The binder, an antibody Fv, covers an exposed loop, its flanking strands and several neighboring loops on a Pseudomonas factor H binding protein C-terminal domain-containing protein.

Target: MFNFNGNVTELSGIGETNPATLTFDDLSQQGGQLKNGKMQYYGLNFTVTGSYTAKTSRSFNLQAKAKASDGDERGHGDSSLAISLKSSDGNDNNLDGTVKVLAGGPNVGKTYKMNFARG

Starting binder: VH: QVQLVQSGAEVKKPGSSVKVSCKASGGTLDDDLISWVRQAPGQGLEYLGEVHTDYGVTNYNKKFKGRVTITADKSTSTAYMELSSLRSEDTAVYYCARNLVPKTPTQKYVNYWGQGTMVTVSS VL: DVVMTQSPLSLPVTLGQPASISCRSSQSLLDYGGNNKLNWFQQRPGQSPRRLIYKASNRDSGVPDRFSGSGSGTDFTLKISRVEAEDVGVYYCMQYYTIQHTFGQGTKLEIK

The heavy chain lies along the target's Leu11 to Thr17 and reaches Lys113. The light chain shares the target's Ile14 and extends to Tyr42, Arg74 and Lys110. Binder residues are labeled heavy or light, and each chain is numbered sequentially rather than by an antibody scheme. All structures and outcomes here are computed, with no experimental confirmation.

## Heavy N59T + light Y32D

Consider heavy N59T + light Y32D, which is predicted to worsen binding. Light Tyr32, in CDR-L1, rests against the target's Tyr42, Leu44, Arg74 and His76 and hydrogen-bonds to nearby backbone. Aspartate trades all this for a salt bridge to Arg74, probably a poor exchange on a partly hydrophobic patch. Heavy position 59 loses only marginal contacts.

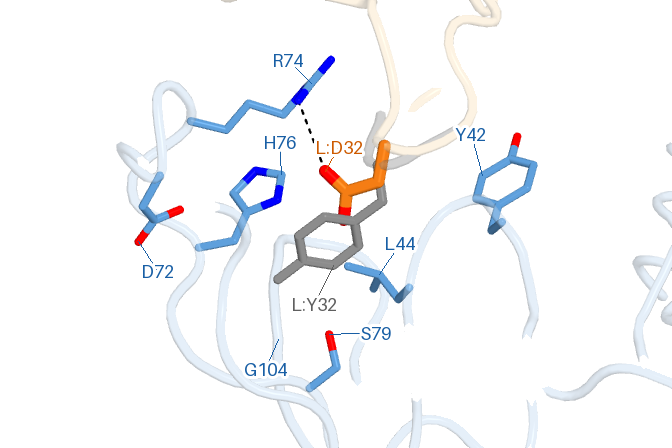
Light Y32D near the target's Tyr42, Leu44, Arg74 and His76, with the old side chain gray, the new one orange and target residues blue. The close-ups each come from a single predicted structure, whose polar contacts are dashed; the text goes by what most predictions agree on, which may be fewer bonds.

## Heavy D31L + heavy P105D

Carrying heavy D31L + heavy P105D, the binder forms a weaker modelled interaction than the parent sequence. Leucine cannot keep the salt bridge from heavy Asp31, in CDR-H1, to the target's Lys113. That is a plausible cause, though heavy position 105 also gives up faint contact with the target's Asn7 and Thr17.

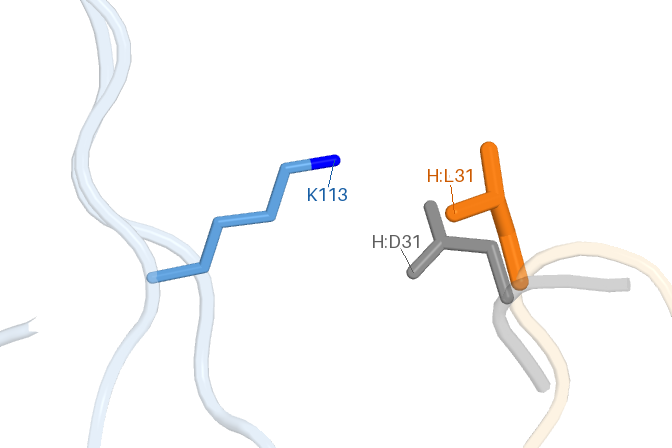
Heavy D31L beside the target's Lys113.

## Heavy N99H + heavy K103T

With heavy N99H + heavy K103T, binding is expected to stay level, and the parent sequence is kept. Heavy Asn99, in CDR-H3, hydrogen-bonds to the target's Gly13 backbone and touches Ile14, whereas histidine only grazes them. Heavy Lys103 had little contact to lose. Neither original side chain appears essential.

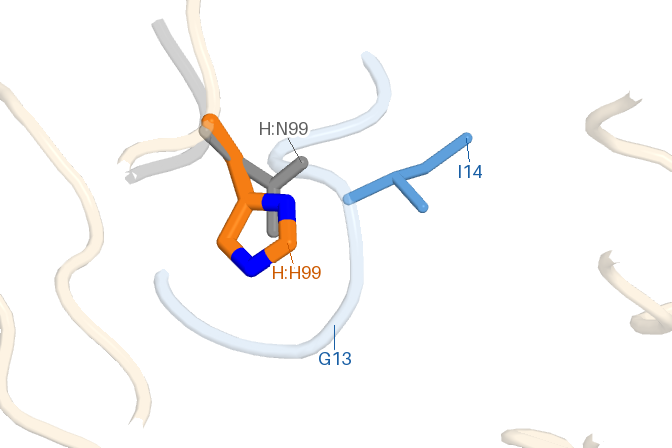
Heavy N99H beside the target's Gly13 and Ile14.

## Light Y32P + light K37G

Light Y32P + light K37G improves predicted binding and becomes the parent sequence. Proline covers less of the target than tyrosine but, unlike aspartate, keeps nonpolar contact with Tyr42 and Leu44. It may also stiffen CDR-L1.

Glycine removes light Lys37's salt bridges to the target's Glu10 and Glu16 and its hydrogen bond to Tyr42. The contacts alone do not explain the gain, and neither mutation can be credited separately.

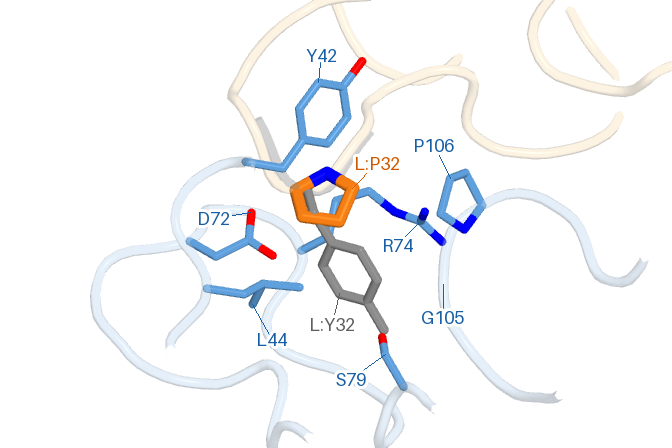
Light Y32P near the target's Tyr42, Leu44 and Arg74.

## Light S28V + light T98N

Carrying light S28V + light T98N, the binder matches the parent sequence in predicted affinity, and neither mutation is kept. Valine lies against the target's Arg74 as serine did, while light position 98 stays on the fringe of the interface.

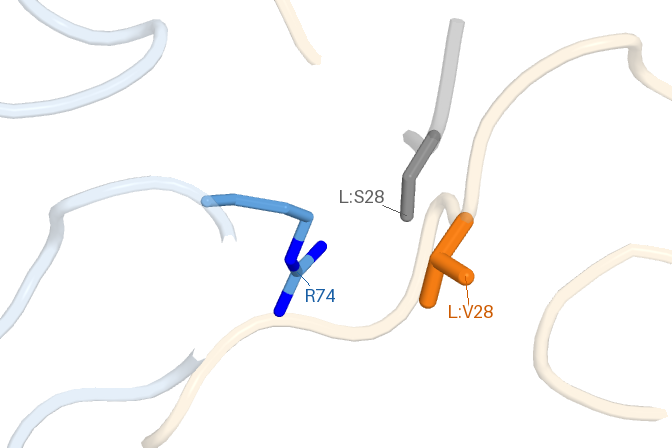
Light S28V beside the target's Arg74.

## Heavy E50Q + light S28K

Once heavy E50Q + light S28K is introduced, binding is expected to increase, making this the parent sequence. Glutamine, in CDR-H2, preserves glutamate's contact with the target's Ser12 and hydrogen bond to the Gly13 backbone. A neutral amide may be less costly to bury there.

Light Lys28 adds a hydrogen bond from its backbone to the target's Arg74, despite bringing like charges together. Either mutation could account for the gain.

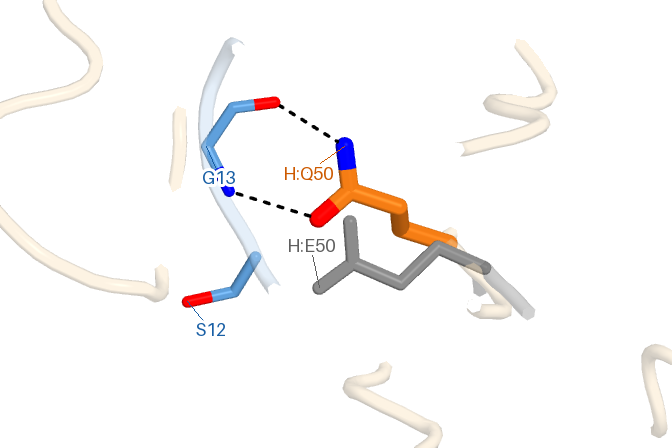
Heavy E50Q beside the target's Ser12 and Gly13.

## Heavy N99S + light L29E

Consider heavy N99S + light L29E, which lowers predicted affinity. Serine hardly reaches the target's Ile14, but histidine loosened that contact without a penalty. The cause may instead be light Glu29, which has no stable target contact and could unsettle CDR-L1. Heavy Pro102 also loses its backbone hydrogen bond to the target's Thr17.

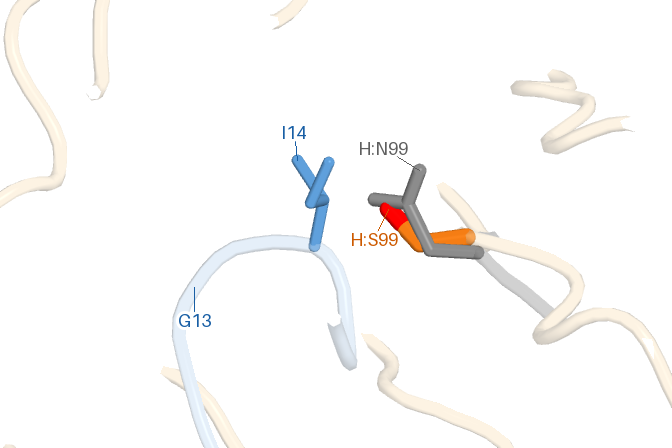
Heavy N99S beside the target's Gly13 and Ile14.

## Light N35Y + light N39F

With light N35Y + light N39F, the modelled interaction is weaker than that of the parent sequence. Light Asn35 hydrogen-bonds to the target's Glu16 and Asn18, while tyrosine merely leans on Glu16. Light Phe39 gains contact with the target's Ile14, but CDR-H3 loses contacts at Glu16 and Thr17. The added bulk may disturb a close polar fit.

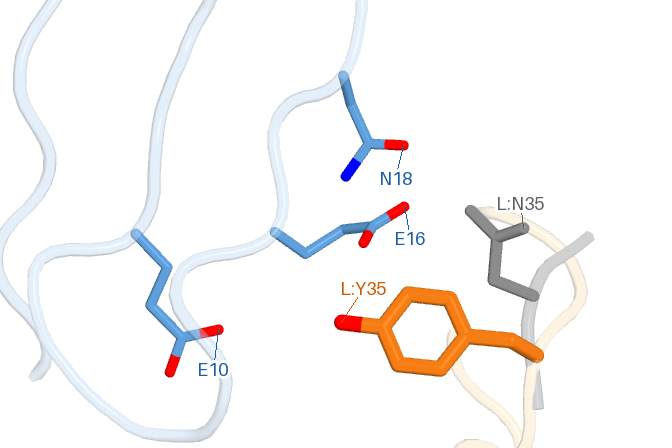
Light N35Y near the target's Glu10, Glu16 and Asn18.

## Light D31T + light H101K

For light D31T + light H101K, binding is expected to decrease. Threonine removes a negative charge near the target's Glu16 but sacrifices a hydrogen bond to Tyr42. In CDR-L3, lysine largely loses histidine's contact with the target's Gly13. These losses seem to outweigh any relief from repulsion.

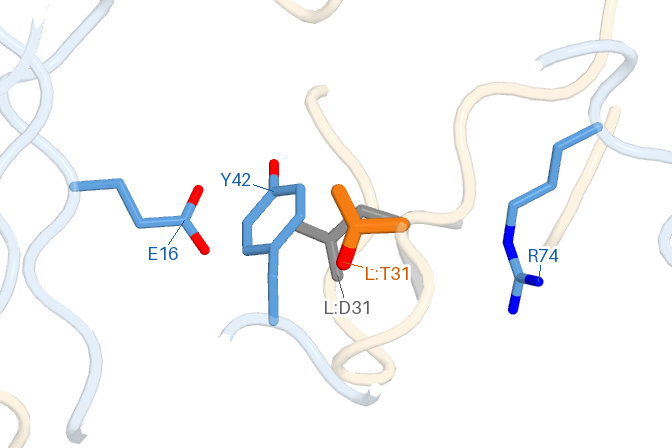
Light D31T near the target's Glu16, Tyr42 and Arg74.

## Heavy Y55V + light Y54E

Heavy Y55V + light Y54E is predicted to worsen binding sharply. Heavy Tyr55, in CDR-H2, spans the target's Leu11, Thr98 and Lys113, while valine reaches only Leu11. Light Tyr54, a framework residue, covers the target's Ile14, which glutamate scarcely meets. Losing aromatic surface at both hydrophobic spots probably explains the drop.

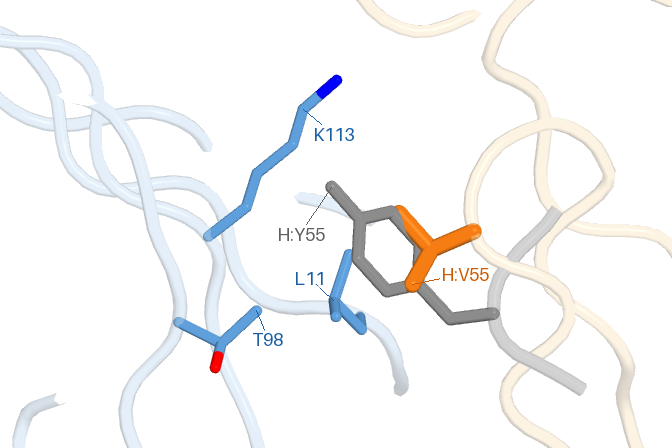
Heavy Y55V near the target's Leu11, Thr98 and Lys113.

## Heavy H52M + heavy P102Y

Carrying heavy H52M + heavy P102Y, the binder forms a far weaker predicted interaction. Methionine retains histidine's contact with the target's Leu11, but heavy Tyr102 loses proline's backbone hydrogen bond to Thr17. The binder shifts, and other CDR-H3 contacts with the target's Ile14, Gly15 and Thr17 disappear. This suggests that proline helps hold the loop in shape.

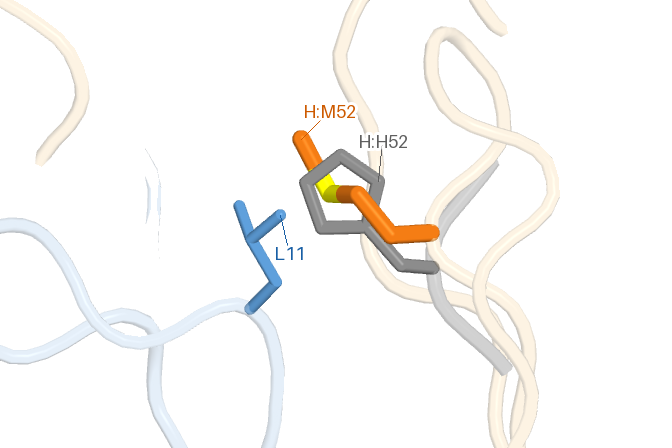
Heavy H52M beside the target's Leu11.

## Heavy N99R + light Y96T

With heavy N99R + light Y96T, binding is expected to fall far below that of the parent sequence. Both original residues sit against the target's Ile14. Arginine might crowd that site while threonine removes an aromatic wall, but the variant cannot be placed reliably on the target, so its contacts are unknown.

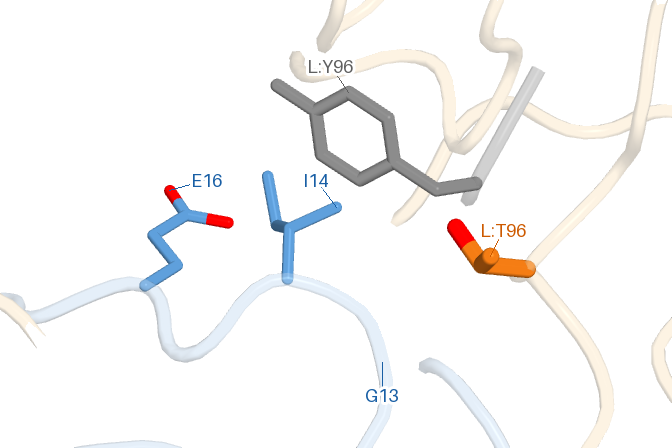
Light Y96T with the target's Gly13, Ile14 and Glu16.

## Heavy V57M + light L29E

Consider heavy V57M + light L29E, which reduces predicted binding. Methionine makes fuller contact with the target's Thr111 than valine did. However, light position 29 loses its faint contact with the target's Arg74, and light Pro32 comes away from His76. This repeat setback casts suspicion on light L29E, although it is never tested alone.

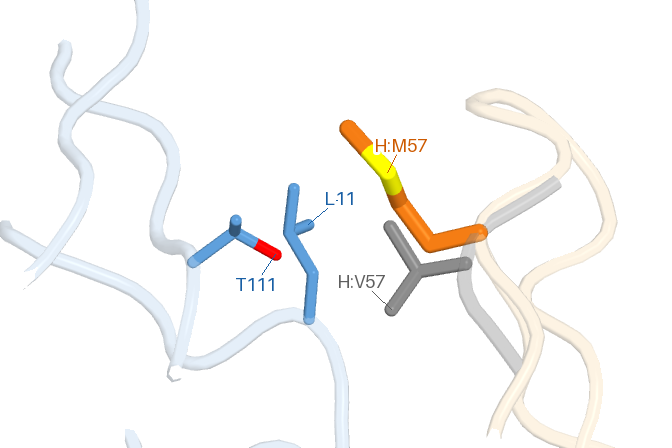
Heavy V57M near the target's Leu11 and Thr111.

## Heavy K103S + light Y97H

Carrying heavy K103S + light Y97H, the binder roughly matches the parent sequence in modelled strength, and the pair is not kept. Histidine loses tyrosine's hydrogen bonds to the target's Arg74 and His76 but still meets Pro106 and Lys110. Heavy Ser103 gains a backbone hydrogen bond to the target's Asn7, which may compensate.

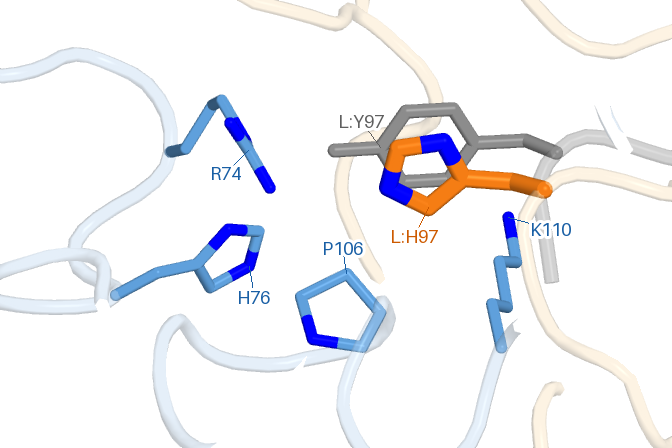
Light Y97H near the target's Arg74, His76, Pro106 and Lys110.

## Heavy Q50H + light Y54F

Once heavy Q50H + light Y54F is introduced, binding is expected to decline. Histidine still touches the target's Ser12 but lacks the hydrogen bond to Gly13 that both glutamate and glutamine make. Phenylalanine keeps only a trace of tyrosine's contact with the target's Ile14. Either loss could matter.

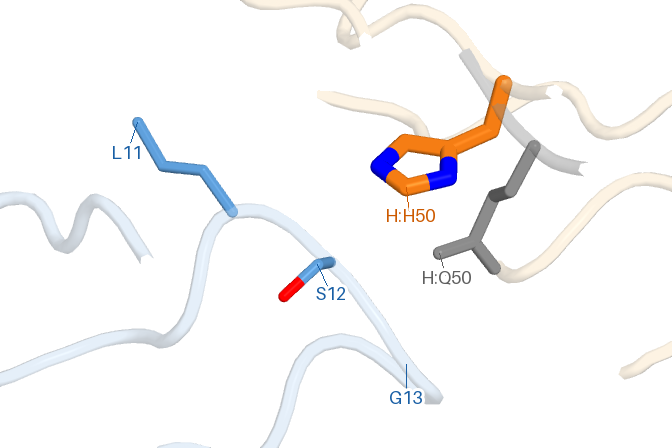
Heavy Q50H near the target's Leu11, Ser12 and Gly13.

## What this target wants

The best design carries heavy E50Q + light S28K + light Y32P + light K37G. It has a confidently modelled interface and is predicted to bind far better than the start.

Final binder: VH: QVQLVQSGAEVKKPGSSVKVSCKASGGTLDDDLISWVRQAPGQGLEYLGQVHTDYGVTNYNKKFKGRVTITADKSTSTAYMELSSLRSEDTAVYYCARNLVPKTPTQKYVNYWGQGTMVTVSS VL: DVVMTQSPLSLPVTLGQPASISCRSSQKLLDPGGNNGLNWFQQRPGQSPRRLIYKASNRDSGVPDRFSGSGSGTDFTLKISRVEAEDVGVYYCMQYYTIQHTFGQGTKLEIK

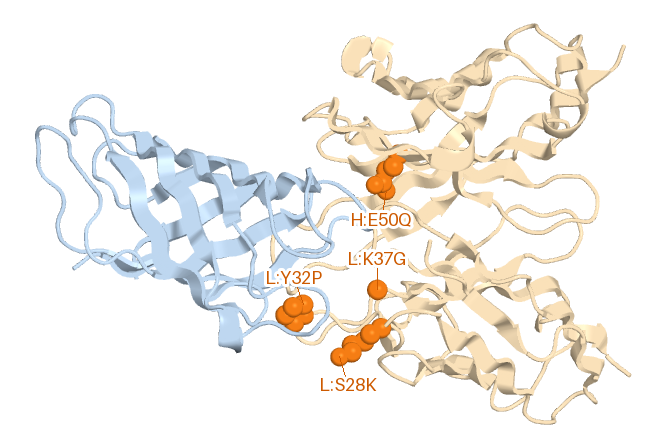
The final complex, with the target pale blue, the binder pale orange and side chains that differ from the start as orange spheres.

Because the mutations come in pairs, the preference at any one position is an inference. The predictions favor aromatic cover for the target's Leu11 and Ile14, supplied by heavy Tyr55, light Tyr54 and light Tyr96. Nearby, they favor neutral hydrogen-bonding side chains: heavy Gln50 for the target's Gly13 backbone, and light Asn35 for its Glu16 and Asn18.

Toward the edges, they favor an acid at heavy position 31 facing the target's Lys113, and heavy Pro102 with its backbone against Thr17. The target's Tyr42 and Leu44 suit a compact nonpolar residue such as light Pro32, paired here with light Gly37. Light Asp31 hydrogen-bonds to that same tyrosine, and light Lys28 meets the target's Arg74.

Heavy position 103 and light position 98 appear tolerant. The predictions disfavor variants that put acids at light positions 29, 32 or 54, strip aromatics from the central loop's surroundings, or place bulky rings at light position 35 or heavy position 102.